User: The target is an HTH hxlR-type domain-containing protein.

Target sequence: MAMLSHMPRRSYDQYCAVARALDAVGERWSLLIVRELLDGPRRYTDLHADLPGVSTDILATRLKQLEGEGVVERRKLERPANAVVYQLTERGLRLRRVVDALGAWGLDDLGEPRPTDAVREHWVTGGPSVAPTG

Starting nanobody, numbered sequentially along the chain: QVQLQESGGGLVQAGGSLRLSCAASGNTSSIYAYGWYRQAPGKEREFVASILTKGGAVYADSVKGRFTISRDNAKNTVYLQMNSLKPEDTAVYYCAVKDLKRGDYFSGFDYWGQGTQVTVSS

Predicted complex (target, then binder):
């Protein structure tokens, strides 16, 4: 049973590029994890903090699934950090346009922040922007 | 192309107020968000507030309750009302816009103003 978390997710078994994409990244949380890795590597605890509502078990499972799909990879930082980080692979980085399309599509539903909404600056600002340099 | 012009900066005593304005011109029809950023000397640029042209506003924690972003879509203008100013608010303030035709949704802001200096003396 422990090996199930490292196996590919079951397929829709449809000869369709959209269905294949959903086989890889269609699980709950998966594309939000991709969103959080668009700007570079993150430690597990930082990822968890920016995915409010996800359990540690679910996050760990999704990360292993995304690793198995070649979307995410683990990397060990050298000292002094000596920490494991997650980052998008080259294949995973191509999901930027998918996440952007979801954001553009979802924009009409965003509305006003609700009192119960979590907010993170980078969800509003996007990735780093180069302001005019002085 | 979109051009942004900030105004309203200046010198003010702690506890005082200022209102910044930023007018967008050029191809403005697909602007969907305005933002304010600030940068103090020797520090990285810092998010202050943003507002959707058809939605609500988001604020940095350091300014919540003191600053209010608003917009006038007919004039393509965004405002930042800054109350209860502190010396820590001293910075160059930049306005910025997100444009559906220009950038990706999760990229940063697409066009930037030249900035306006705000100096808060104690």
């Amino acid at each position: 049973m422990a090996m199930l978390s490292h196996m590919p997710r079951r397929s829709y078994d449809q000869y369709c590029a959209v269905a294949r994409a959903l086989d890889a990244v269609g699980e709950r949380w998966s594309l939000l994890i991709v969103r959080e890795l668009l700007d570079g590597p993150r430690r597990y605890t930082d990822l968890h903090a920016d995915l409010p509502g996800v359990s540690t078990d679910i996050l760990a499972t999704r990360l292993k699934q995304l690793e198995g799909e070649g979307v995410v990879e683990r990397r060990k930082l050298e000292r002094p950090a000596n920490a494991v980080v997650y980052q998008l692979t080259e294949r995973g980085l191509r999901l930027r346009r998918v996440v952007d399309a979801l954001g553009a599509w979802g924009l009409d539903d965003l509305g006003e922040p609700r009192p119960t909404d979590a907010v993170r600056e980078h969800w509003v600002t996007g990735g780093p922007s180069v302001a005019p340099t002085g | 192309q979109v051009q942004l012009q900030e105004s309203g900066g200046g010198l003010v005593q702690a506890g005082g107020s200022l209102r910044l304005s930023c007018a967008a011109s050029g191809n403005t029809s697909s602007i969907y968000a305005y933002g304010w950023y600030r940068q103090a000397p020797g520090k990285e640029r810092e998010f202050v507030a943003s507002i959707l042209t058809k939605g609500g506003a988001v604020y940095a924690d350091s300014v919540k309750g003191r600053f209010t972003i608003s917009r006038d879509n007919a004039k393509n203008t965004v405002y930042l009302q800054m109350n209860s100013l502190k010396p820590e608010d001293t910075a160059v303030y930049y306005c910025a816009v997100k444009d559906l035709k220009r950038g990706d949704y999760f990229s940063g802001f697409d066009y930037w103003g030249q900035g306006t200096q705000v100096t808060v003396s104690s």

Reply: All structures and outcomes here are computed by a prediction model, with nothing measured in a lab.

User: What do K101S, G103E and D104P do in the binder's CDR3? Only D104 has a steady contact, lying against the target's like-charged D100.

Reply: The design is predicted to bind more weakly than the start, which is kept. No reliable pose emerges, so contacts cannot explain the loss.

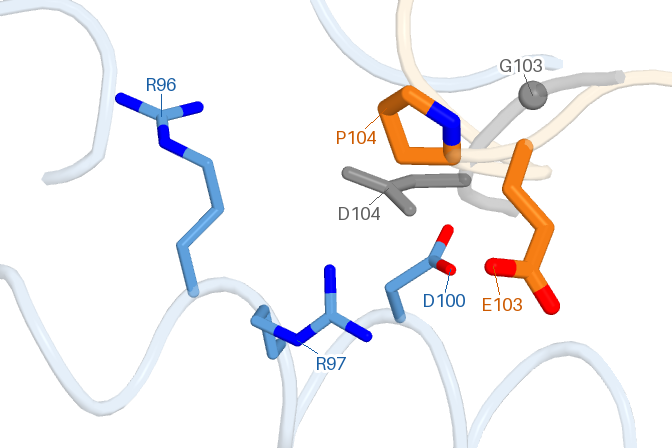
Binder replacements D104P and G103E with target R96, R97 and D100, showing old side chains in gray, new ones in orange and target residues in blue. These views use one predicted model apiece and draw its polar contacts as dashes; some don't hold up in repeat predictions, and the text doesn't count them.

User: What about K98L and S107K in CDR3? K98 grazes target V124 and T125, while S107 brushes target D100 and T125 through G127.

Reply: They are predicted to diminish binding greatly and are dropped. The binder's placement becomes uncertain; perhaps one of these light contacts matters, or lysine is too long for binder position 107.

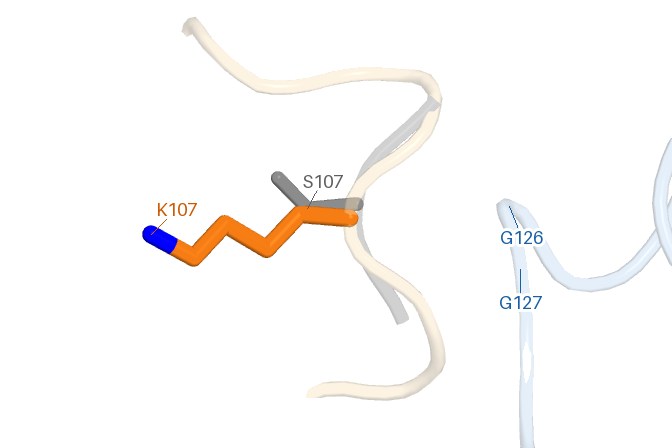
Binder S107K with target G126 and G127.

User: And S107Q with Y32H? In CDR1, Y32 rests on target L107.

Reply: This pair is computed to be unfavorable, so the start stands. There is no dependable pose, though polar histidine may be a poorer partner for leucine.

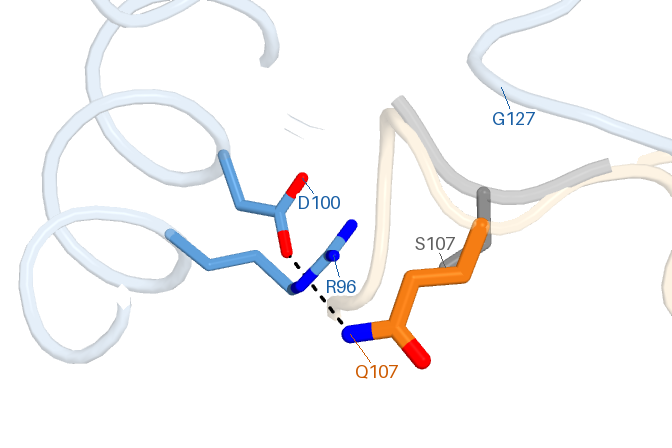
Binder S107Q with target R96, D100 and G127.

User: How do L52Y and T53V in CDR2 fare with K101S? L52 lies against target L107 and L110; the other two lack steady contacts.

Reply: The design is predicted to bind much more tightly and becomes the best design so far. Y52 keeps both leucines and reaches target V124, while V53 and S101 make no lasting contact. Binder K54 gains a salt bridge to target D108, and binder L100 meets target A104 and L107. The larger ring plausibly covers this hydrophobic patch better, but no replacement is tested alone.

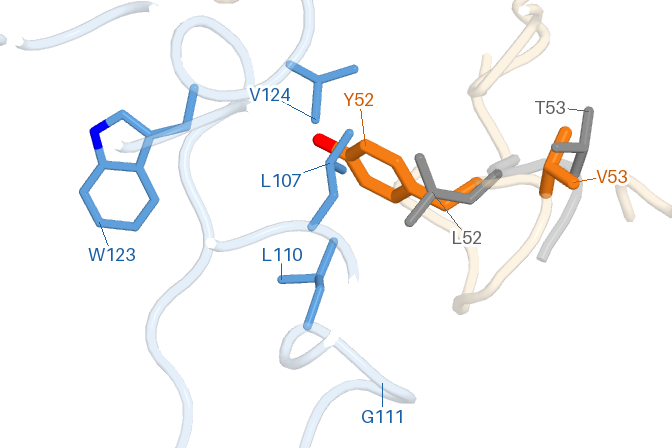
Binder L52Y and T53V with target L107, L110, G111, W123 and V124.

User: What happens with A33L in CDR1 and A57P in CDR2? A33 has no steady partner, and A57 skims target P113.

Reply: Together they are predicted to boost binding, and both carry forward. L33 settles on target V124 as Y52 leaves it, P57 grazes target E112 and P113, and binder K98 hydrogen-bonds to target T125's backbone. Leucine may fill a gap and proline may stiffen the loop, though their shares cannot be separated.

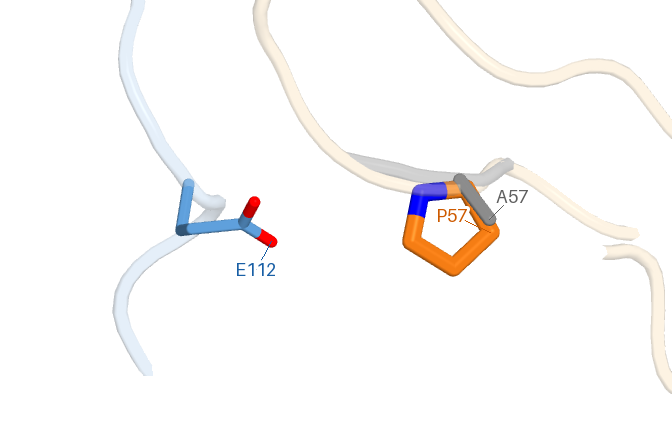
Binder A57P with target E112.

User: What of S50R, Y105S and G108S? Y105 contacts target D100, G103 and L107, with a backbone hydrogen bond to D100. S50 brushes target V124, and G108 skims target T125, G127 and P128.

Reply: These are predicted to be severely damaging and are discarded. No trustworthy pose remains. Losing the tyrosine ring or forcing arginine beside a valine could each be responsible.

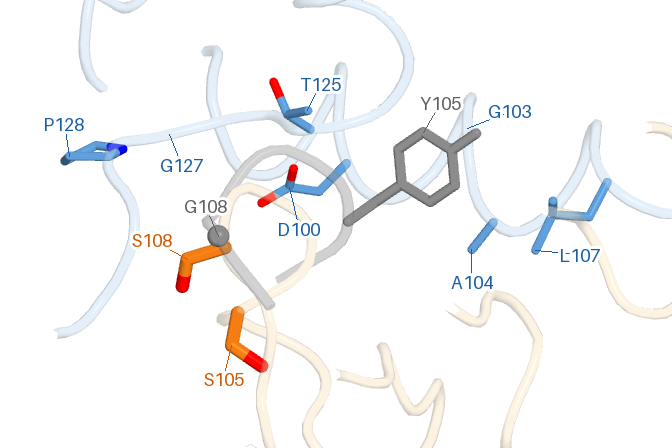
Binder Y105S and G108S, laid onto the earlier design's pose, with target D100, G103, A104, L107, T125, G127 and P128.

User: And Y32I with L100M? Binder Y32 sits on target L107, and binder L100 on target A104 and L107.

Reply: Predicted binding is weaker, so neither stays. I32 still meets L107, but M100 only grazes A104. Binder K98 loses its hydrogen bonds to the target backbone, and binder F106 leaves target L38. Flexible methionine may fit less snugly than leucine.

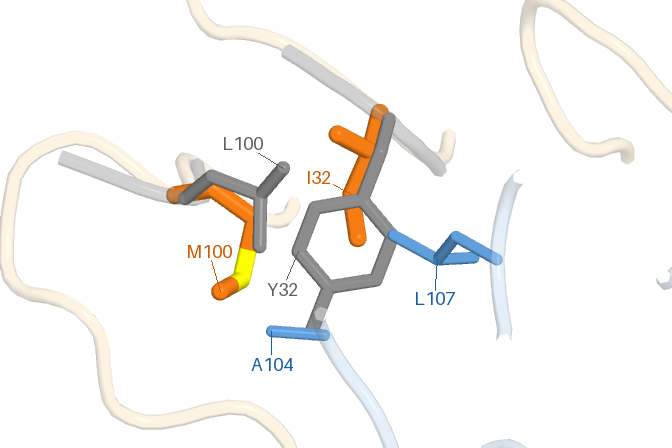
Binder L100M and Y32I with target A104 and L107.

User: What does Y32F do alone, at that same contact with target L107?

Reply: It is predicted to be advantageous and joins the best design so far. F32 stays on L107, while hydrogen bonds from binder K98 to target T125 and binder Y105 to target D100 disappear. The contacts do not explain the gain, but a ring without a hydroxyl may suit this nonpolar spot.

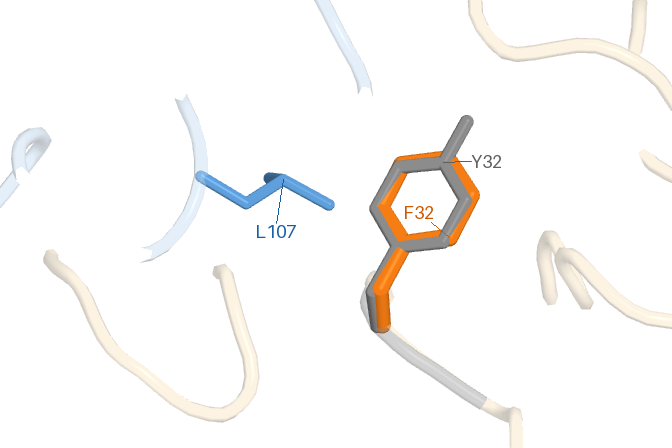
Binder Y32F with target L107.

User: How about P57V? Binder P57 now rests against target P113.

Reply: That replacement is computed to be unfavorable, so proline stays. V57 hardly reaches P113, although binder G56 and K98 gain hydrogen bonds to the backbone of target G111 and T125, respectively. Proline's fit or rigidity seems to outweigh those bonds.

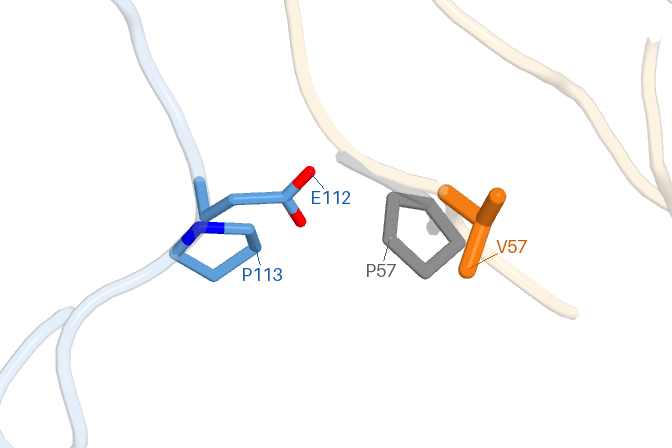
Binder P57V with target E112 and P113.

User: What follows from D104P, S107G and D110A in CDR3? D104 lies against target D100, S107 brushes target T125 and G126, and D110 has no steady contact.

Reply: They are predicted to be tolerated, with about the same binding, and are not adopted. P104 grazes target D100, G107 grazes target T125, A110 stays free, and binder Y105 regains its bond to D100. Removing the like-charge pairing brings no net gain here, suggesting it costs little.

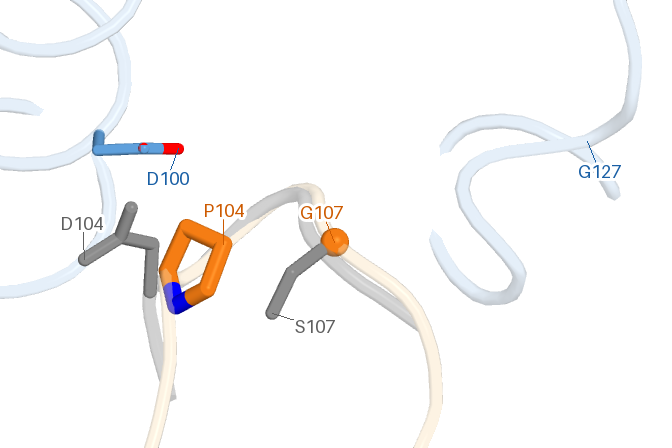
Binder D104P and S107G with target D100 and G127.

User: And F32M, G55S and D104R? F32 contacts target L107, G55 in CDR2 skims target G111 and E112, and D104 adjoins target D100.

Reply: The design is predicted to bind far more weakly and is set aside. M32 keeps L107 and S55 hydrogen-bonds to G111's backbone, but R104 lands near the target's like-charged R96. Binder K54 loses its salt bridge, and framework F47 leaves target V124. Repulsion or a shifted CDR2 could be the cause.

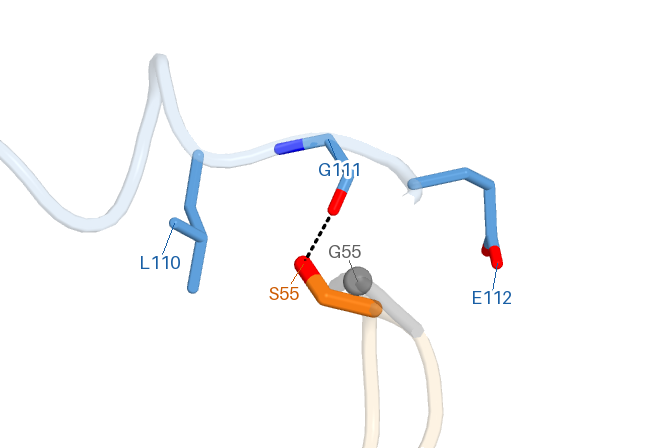
Binder G55S with target L110, G111 and E112.

User: What about S50N, Y105R and F106L? S50 grazes target V124 and Y105 covers target D100, G103 and L107. F106 meets target R35, V99 and D100, with a backbone hydrogen bond to D100.

Reply: They are computed to be strongly unfavorable and are left out. The pose is unresolved, but both CDR3 rings probably supply packing that arginine and leucine cannot match.

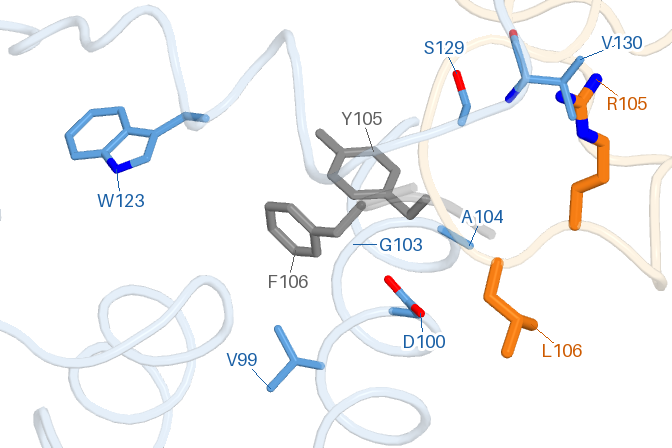
Binder F106L and Y105R, laid onto the earlier design's pose, with target V99, D100, G103, A104, W123, S129 and V130.

User: How do F32Y, G55Q and D104N fare? The old residues touch target L107, G111 with E112, and D100, respectively.

Reply: They are predicted to diminish binding sharply, so none is kept. Y32 stays on L107, Q55 bonds to L107's backbone and meets target L110 and G111, and N104 hydrogen-bonds to target R97. Yet the binder's K54 salt bridge goes, as do its F47 and P57 packing contacts. Both designs replacing G55 lose that bridge, hinting that the loop needs glycine.

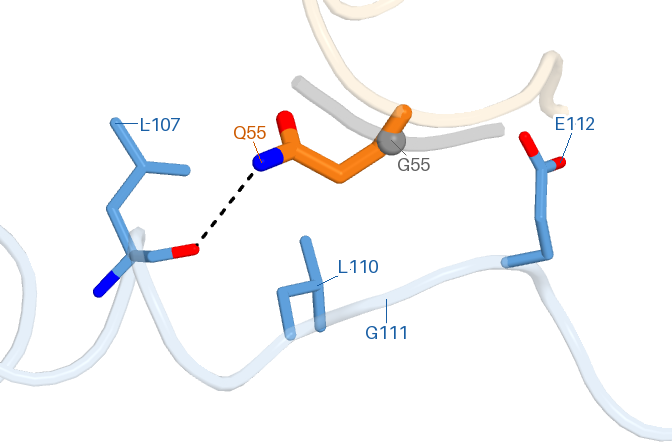
Binder G55Q with target L107, L110, G111 and E112.

User: And F32Y with L100Y? Binder F32 lies on target L107, and binder L100 on target A104.

Reply: Much weaker binding is predicted, and the best design so far stands. Y32 keeps L107, while Y100 only brushes A104 and L107. Framework R45 and W112 gain contacts with target A131 and S129, but binder F47 and P57 lose their hold on target V124 and P113. The bulky ring may shift the binder, on top of undoing Y32F.

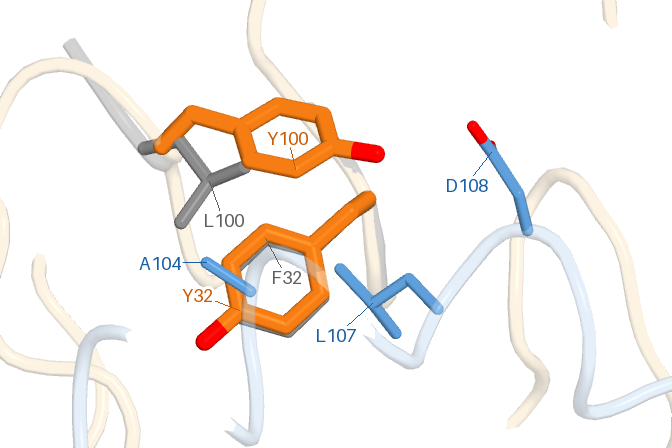
Binder L100Y and F32Y with target A104, L107 and D108.

User: What do V58W and K98T do? V58 in CDR2 sits against target V119 and V124, and K98 hydrogen-bonds to V124's backbone.

Reply: The pair is predicted to be highly damaging and is rejected. No convincing pose forms. Tryptophan may overcrowd the valines, and threonine is probably too short to make lysine's bond.

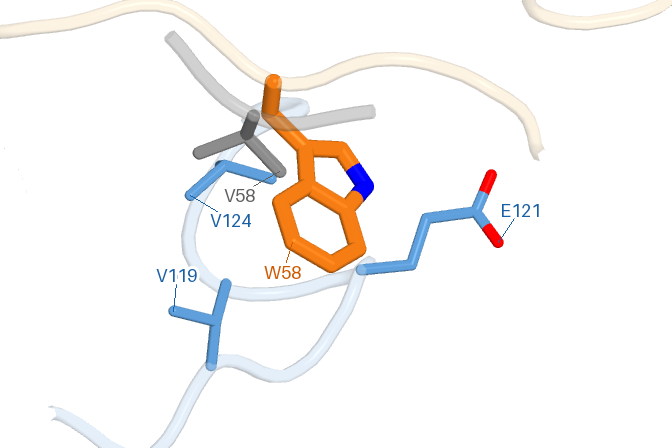
Binder V58W with target V119, E121 and V124.

User: Which design is best overall?

Reply: The one carrying Y32F, A33L, L52Y, T53V, A57P and K101S, predicted to bind much more tightly than the start, with a confidently modelled interface.

Final sequence: QVQLQESGGGLVQAGGSLRLSCAASGNTSSIFLYGWYRQAPGKEREFVASIYVKGGPVYADSVKGRFTISRDNAKNTVYLQMNSLKPEDTAVYYCAVKDLSRGDYFSGFDYWGQGTQVTVSS

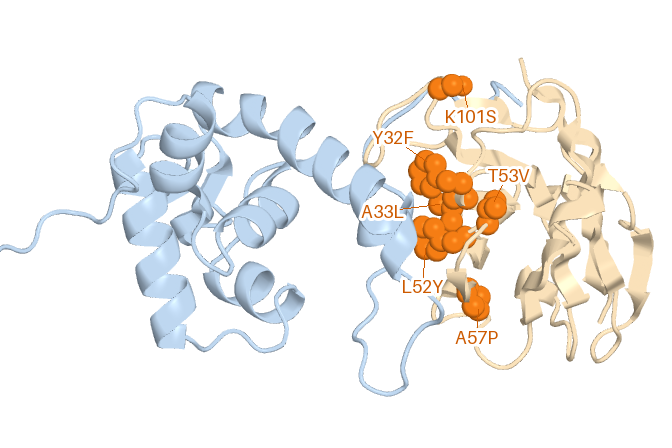
The whole final complex, with the target pale blue, the binder pale orange and side chains that differ from the start as orange spheres.

User: What does this target want from a binder?

Reply: The predictions favor close nonpolar packing. Target L107 takes the rings of binder F32, Y52 and Y105, and target V124 takes binder L33, F47 and V58. Binder F106 covers target R35, V99 and D100, binder L100 fits target A104, and binder P57 meets target P113. Two binder lysines add polar contacts, K54 with target D108 and K98 with V124's backbone.

The predictions argue against losing the CDR3 rings or K98, replacing G55, or enlarging binder positions 50, 58, 100 and 107, though these changes come only in combinations. The single replacements give the firmest evidence, favoring phenylalanine over tyrosine at binder position 32 and proline over valine at 57, even at the cost of hydrogen bonds.